# Nanobody variants against a PDZ domain of human PDZD7

An arginine on a β-strand marked the binding site on this PDZ domain of human PDZ domain-containing protein 7. The site also held a helical histidine, a hydrophobic patch and further basic residues.

Target sequence: SVRVEKSPAGRLGFSVRGGSEHGLGIFVSKVEEGSSAERAGLCVGDKITEVNGLSLESTTMGSAVKVLTSSSRLHMMVRRMGR

Starting nanobody: EVQLVESGGGLVQPGGSLTLSCAASGFISSILIMAWYRQAPGKKRELVAFISNGGLREYMDSVKGRFTISRDNAKNSVYLQMNSLRAEDTAVYYCAALTRSGDDLSWGQGTLVTVSS

Here is the predicted structure of the unmutated complex.
């Protein structure tokens, strides 16, 4: 699991792409240098499968963004291979 | 901007095998995911398999154990090995890329796979 806290300015420290409108899950596209996401070990290419108990396996991009921005603390499950 | 070129489609008997290839060019450093989609006549385009830049691979349920996606980084190419082919696998297969920027997928032109007895 990965725990990410928003910065004092309210930013997540990472960006995502994908979504069920493409038949895809939600994937990390960028991790900001110096962010709590970077310190928590989040990597570009990670698939985010769950956030705060809610599945992101079949969500639209818009719904995923709402989940990711709904809390200052995120407990995320990610899947990573081949690193 | 990324360009994708598919090859390898054709006519094959049920139970047979076929390998599809997709070569990527252009701004390939922006690619997050390479994927294969397929579209059968009268059906919606559906995801078949993807491979992420970190090597995570996933497949639709109906092709698990029969299809394998792989990547050759030296050639900037992705392959779909299709074994134990069935009539329901008949479709136009499209290579696609999800990039770090841009709102939509980049698509190839498609390659036809026909599975017929």
């Amino acid at each position: 699991s990965v725990r990410v806290e928003k910065s004092p300015a309210g930013r997540l420290g990472f960006s995502v792409r994908g979504g069920s409108e493409h038949g895809l899950g939600i994937f990390v596209s960028k991790v900001e240098e110096g962010s709590s996401a970077e310190r928590a070990g989040l990597c570009v290419g990670d698939k985010i499968t769950e956030v705060n108990g809610l599945s992101l396996e079949s969500t639209t991009m818009g719904s995923a963004v709402k989940v990711l921005t709904s809390s200052s603390r995120l407990h995320m499950m990610v899947r990573r291979m081949g690193r | 901007e990324v360009q994708l070129v598919e090859s390898g489609g054709g006519l094959v008997q049920p139970g047979g095998s076929l390998t599809l290839s997709c070569a990527a060019s252009g701004f390939i450093s922006s690619i997050l995911i390479m994927a294969w989609y397929r579209q059968a006549p009268g059906k919606k385009r559906e995801l078949v398999a993807f491979i992420s830049n970190g090597g995570l691979r996933e497949y639709m349920d109906s092709v698990k154990g029969r299809f394998t996606i792989s990547r050759d980084n030296a050639k900037n190419s992705v392959y779909l090995q299709m074994n134990s082919l069935r009539a329901e696998d008949t479709a136009v297969y499209y290579c696609a890329a999800l990039t770090r920027s841009g709102d939509d997928l980049s698509w190839g032109q498609g390659t036809l796979v026909t599975v017929s007895s």

The structures and outcomes described here were predicted by a structural model and have not been verified by experiment. Residues were numbered sequentially along each chain, not by an antibody scheme.

Initially, the binder's CDR3 loop met that arginine, target R17, and the histidine, H22. Binder I33, L47 and F50 covered the patch formed by target L24 and F27, while binder L56 and E58 faced target K47 and R79.

## 1. I33R and F50P

Binder I33 in CDR1, which lay against target F27, became arginine, and F50 in CDR2, which covered target L24 and F27, became proline. For predicted binding, the pair was highly detrimental. No reliable pose emerged. Lost hydrophobic contact or a proline-distorted strand could have been responsible.

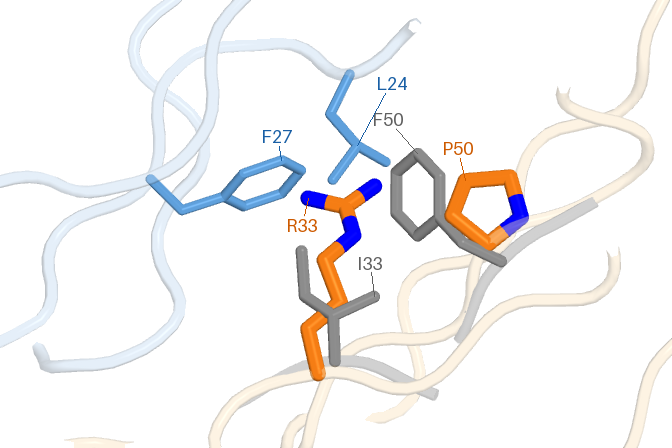
I33R and F50P overlaid on the earlier pose, with old side chains gray, new ones orange, and target L24 and F27 blue. Dashes in these pictures mark polar contacts in a single prediction; a bond that most other predictions lack is treated as absent in the text.

## 2. L98R

Arginine replaced binder L98, a CDR3 residue resting against target R17. Modelled binding was severely impaired. The mutant could not be placed with confidence, plausibly because the new positive charge repelled R17.

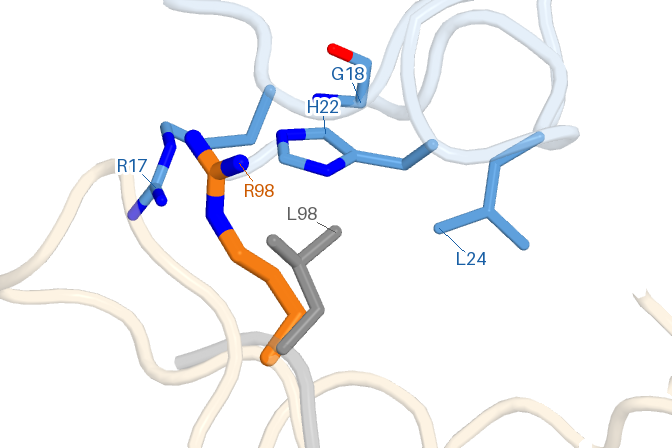
L98R overlaid on the earlier pose, near target R17, G18, H22 and L24.

## 3. G102S

Binder G102 in CDR3, which only grazed target R17, became serine. Modelling suggested that the binder gained affinity, and the edit was carried forward. S102 formed a backbone hydrogen bond with R17. Binder D103 gained a salt bridge to R17 and a backbone hydrogen bond with target H22, and binder R100 reached target S29. Replacing a flexible glycine may have steadied the loop.

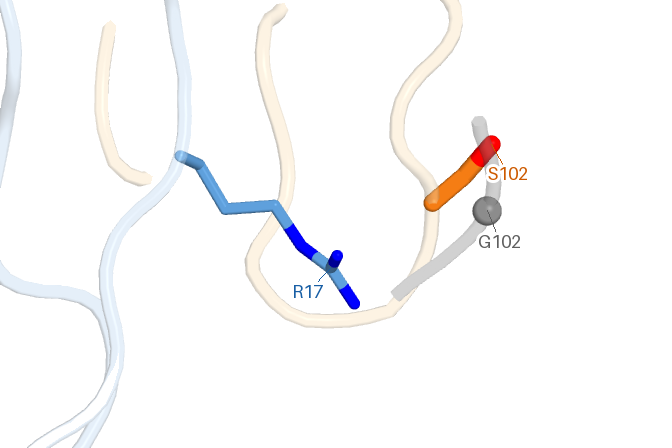
G102S beside target R17.

## 4. L98V and S101Q

This mutant shortened binder L98, which leaned on target R17, and enlarged S101, which scarcely reached it. The pair amounted to a major downgrade in predicted binding. No dependable pose was found. Valine may have been too short to reach R17, although the glutamine could also have contributed.

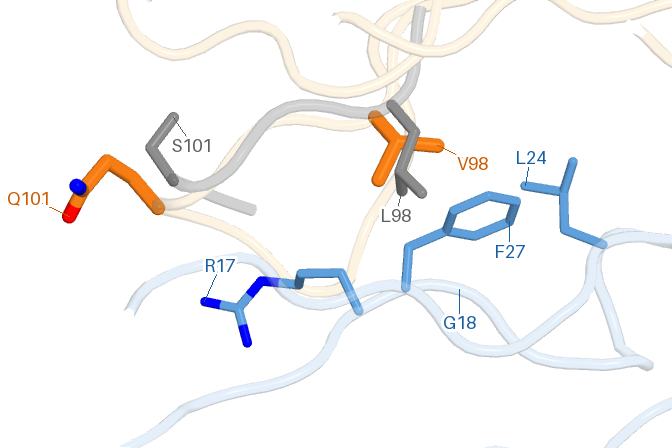
L98V and S101Q with target R17, G18, L24 and F27.

## 5. L56I and R100S

Binder L56 in CDR2, touching target K47, R79 and M81, became isoleucine. Binder R100, which contacted target S29 and shared a backbone hydrogen bond with R17, became serine. Against the best design so far, computed binding was judged far worse. Without a trustworthy pose, the effects of branching at 56 and shortening at 100 remained unclear.

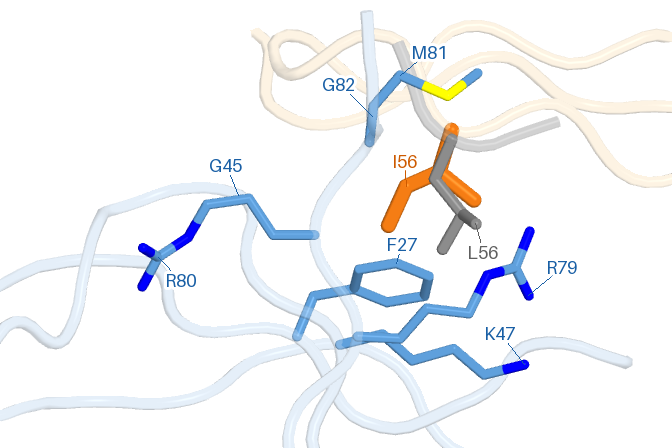
L56I near target K47, R79 and M81.

## 6. I33M and E58Q

Methionine replaced binder I33 over target F27, and glutamine replaced binder E58, the salt-bridge partner of target K47 and R79. Predicted binding was found to be greatly inferior to that of the best design so far. The pose was unresolved. Losing the negative charge was a plausible cause, but neither edit was tested alone.

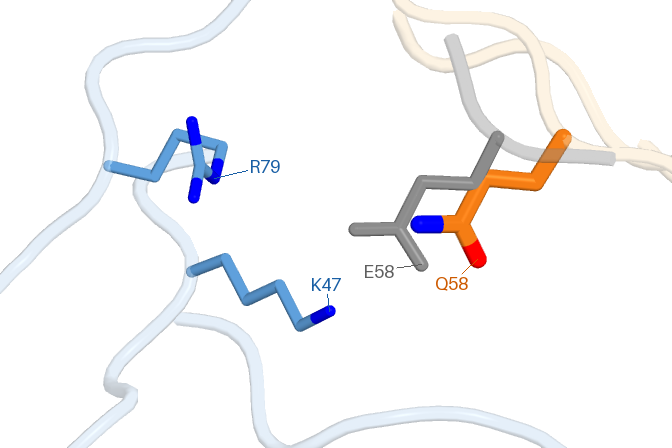
E58Q facing target K47 and R79.

## 7. S52L

Binder S52 in CDR2, in faint contact with target G45, became leucine. The edit was strongly detrimental to modelled binding. No convincing complex resulted, perhaps because this position lacked room for a larger side chain.

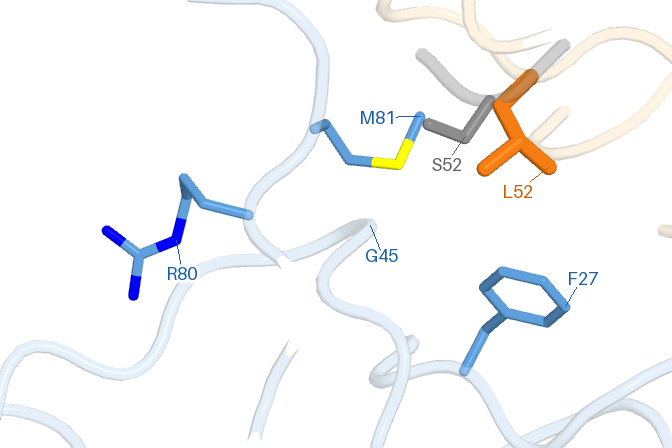
S52L near target F27, G45, R80 and M81.

## 8. L56Y

Tyrosine replaced binder L56, which sat against target K47, R79 and M81. Binding was predicted to be impaired. Y56 kept R79 and M81 but lost K47. Binder R100 gained contact with target V44, whereas binder L32 left target R17 and binder D103 lost its bond to target H22. The bulky ring may have shifted the whole nanobody.

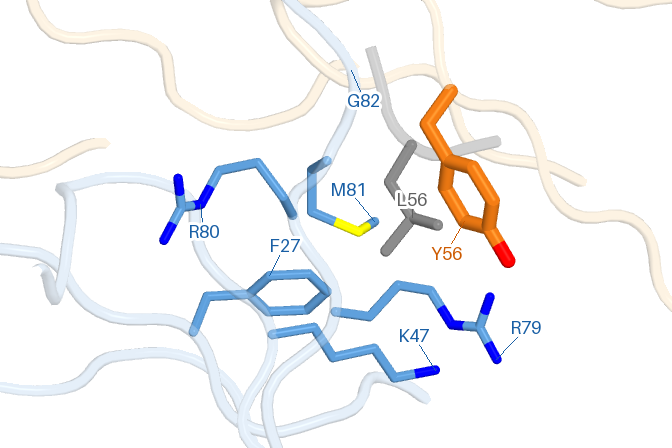
L56Y with target K47, R79 and M81.

## 9. I33R and S52T

Binder I33, on target F27, became arginine, and binder S52, at the edge of target G45, became threonine. The model indicated a large loss of affinity. It offered no reliable pose. A charge on the hydrophobic patch, crowding at position 52, or both could have explained this.

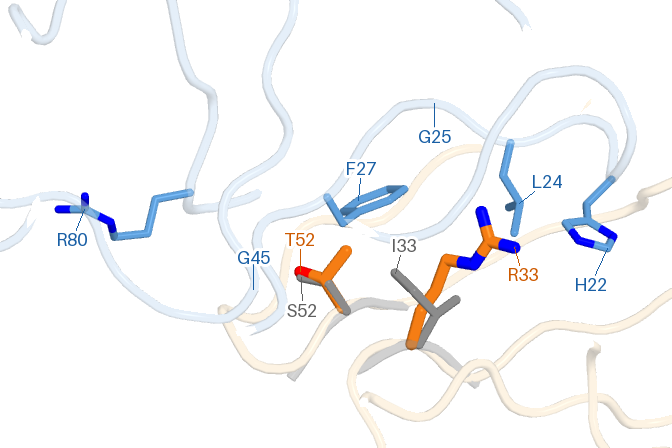
I33R and S52T overlaid on the earlier pose, near target L24, F27 and G45.

## 10. S102Y and D103N

Binder S102, with its backbone hydrogen bond to target R17, became tyrosine. Binder D103, which paired with R17's charge and bonded to target H22, became asparagine. The pair was an upgrade to predicted binding, and both edits were kept.

Y102 only brushed R17. N103 gave up the salt bridge but lay against R17, kept the H22 bond and hydrogen-bonded to the backbone of target G18. Binder S101 gained a backbone hydrogen bond with R17. This network may have outweighed the lost charge pair, though neither edit could be credited alone.

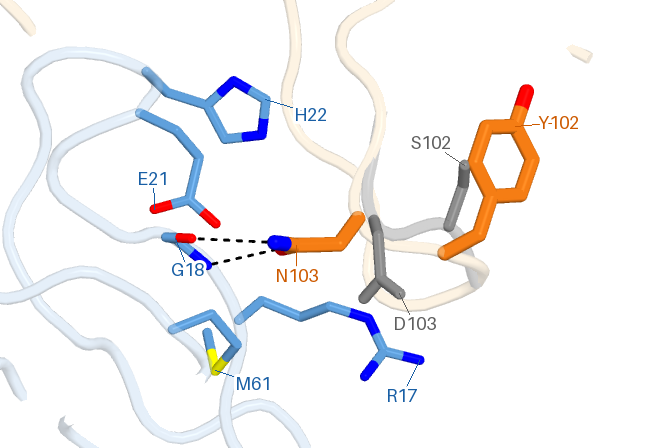
S102Y and D103N with target R17, G18 and H22.

## 11. L105W

Binder L105 in CDR3, which rested on target H22, became tryptophan. Compared with the best design so far, modelled binding was judged much worse. The mutant had no credible pose, suggesting that the large indole did not fit beside the histidine.

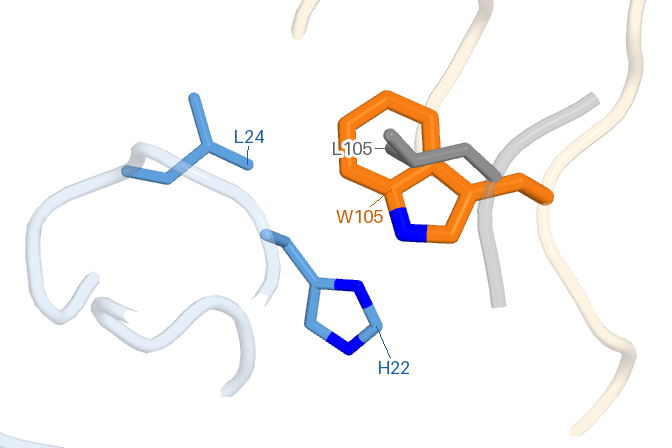
L105W near target H22 and L24.

## 12. L98K

Lysine replaced binder L98 alongside target R17. Expected binding was far inferior to that of the best design so far. The complex could not be modelled confidently. As with arginine here, a positive charge probably suited R17 poorly, whereas leucine could lie against it without repulsion.

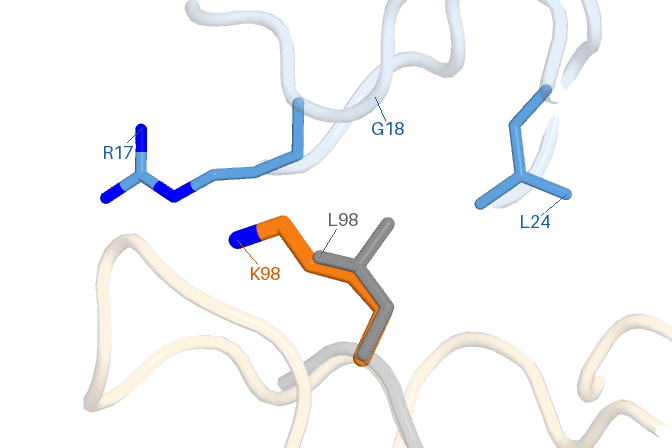
L98K overlaid on the earlier pose, near target R17, G18 and L24.

## 13. S52T and T99F

Binder S52 became threonine and T99 in CDR3 became phenylalanine; they had only skimmed target G45 and R17, respectively. For computed binding, the combination was very detrimental. No pose was dependable. Every mutant enlarging S52 had fared badly, consistent with tight space there, but S52T was never isolated.

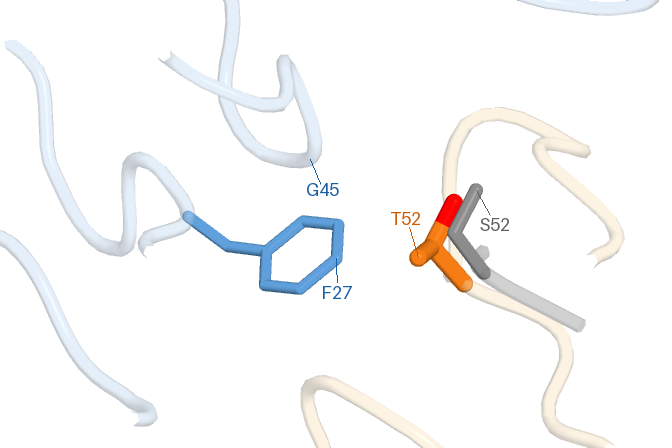
S52T near target F27 and G45.

## 14. T99L

Binder T99, in marginal contact with target R17, became leucine. Predicted binding was improved, and the edit was carried forward. L99 remained just as peripheral, so the contacts did not explain the gain.

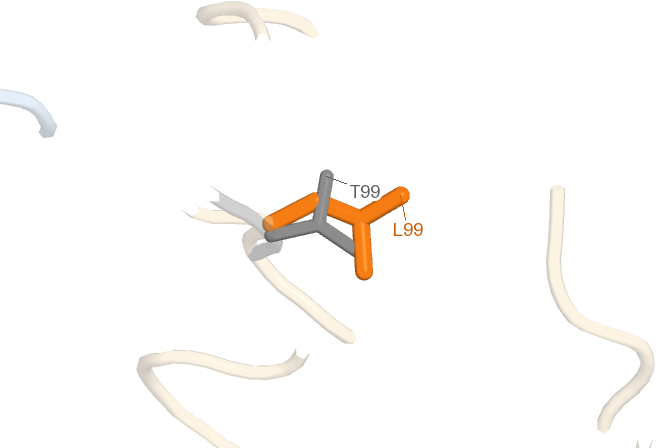
T99L, with no target residue close enough to be drawn.

## 15. S101T

Threonine replaced binder S101, which shared a backbone hydrogen bond with target R17. Modelling suggested that the binder roughly retained its affinity, and serine stayed. T101 made the same bond, which presumably depended little on an added methyl group.

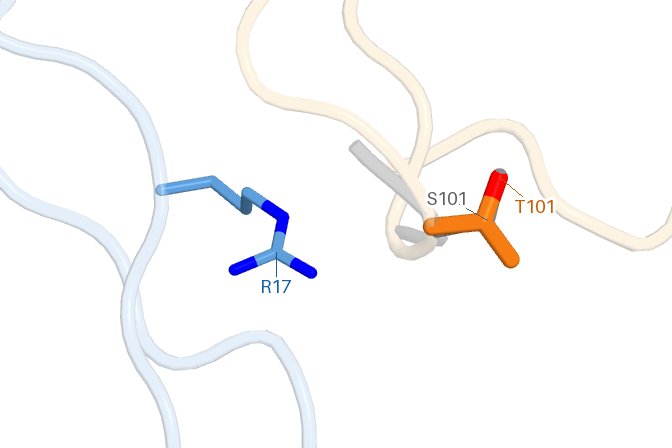
S101T beside target R17.

## 16. L56I and N103D

Binder L56, now against target K47 and R79, became isoleucine, and binder N103, which engaged target R17, G18 and H22, reverted to aspartate. This was a steep downgrade in modelled binding.

I56 traded K47 for target M81. D103 restored the R17 salt bridge and kept the H22 bond, but lost G18. Binder L32 and S101 lost their R17 contacts, and binder E58 no longer packed against K47, although binder I33 reached target L24. Either edit could have driven the decline.

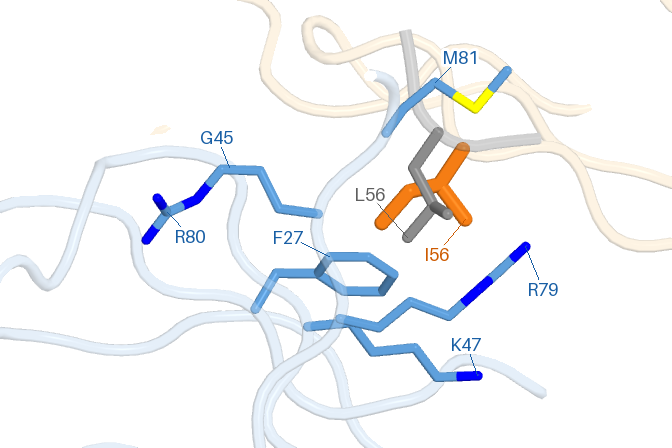
L56I among target F27, K47, R79 and M81.

## 17. N103T

Threonine replaced binder N103, which lay on target R17 and hydrogen-bonded to G18 and H22. Measured against the best design so far in the model, binding was judged worse. T103 kept only the H22 backbone bond, and binder L32 and S101 lost their R17 contacts. The asparagine amide probably supplied the reach needed for G18.

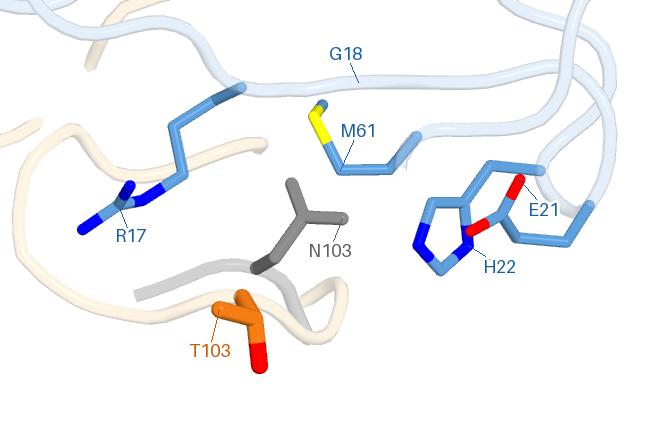
N103T near target R17, G18 and H22.

## 18. L105N

Binder L105, seated against target H22, became asparagine. Its predicted binding proved far inferior to that of the best design so far. N105 hardly reached H22, and binder N103 lost its bond to target G18. Binder I33, L47 and S52 gained contacts with target L24, G23 and F27, respectively, without compensating. Together with L105W, this suggested that both size and hydrophobicity mattered here.

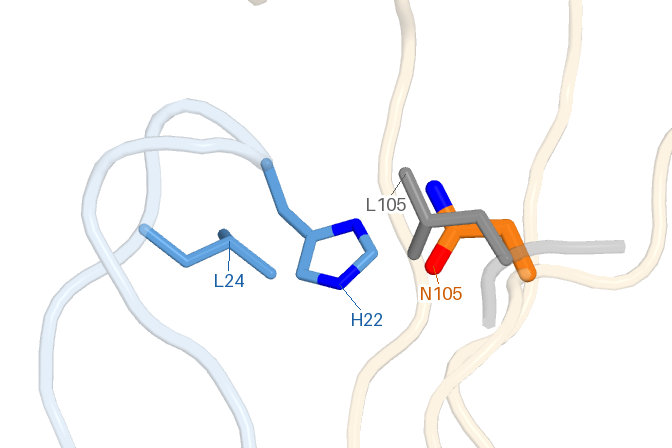
L105N beside target H22 and L24.

## The final design and the target's preferences

The best design overall was mutant 14, carrying T99L, G102Y and D103N relative to the start. Its predicted binding was far better than the starting nanobody's, with moderate confidence in the modelled interface.

Final nanobody: EVQLVESGGGLVQPGGSLTLSCAASGFISSILIMAWYRQAPGKKRELVAFISNGGLREYMDSVKGRFTISRDNAKNSVYLQMNSLRAEDTAVYYCAALLRSYNDLSWGQGTLVTVSS

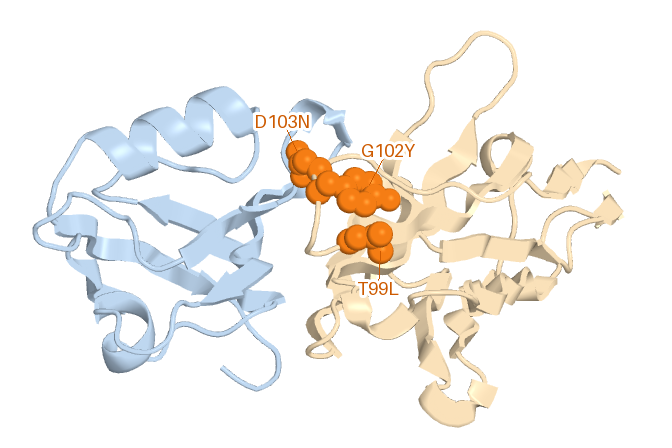
The final complex, with the target pale blue, the binder pale orange and side chains differing from the start as orange spheres.

Around target R17, G18 and H22, the predictions favored backbone hydrogen bonds from binder positions 100, 101 and 103, with asparagine at 103 alongside tyrosine at 102. An R17 salt bridge was dispensable. Leucine was preferred at binder 98 against R17, at 105 against H22 and, for unclear reasons, at 99.

Elsewhere, the favored designs kept hydrophobic binder I33, L47 and F50 over target L24 and F27, and binder L56 and acidic E58 against target K47 and R79. Support for positions 33, 50 and 58 came only from paired edits, and 47 was never varied. The predictions argued against a positive charge at binder 98, anything larger than serine at 52, tyrosine at 56, and a very bulky or polar side chain at 105.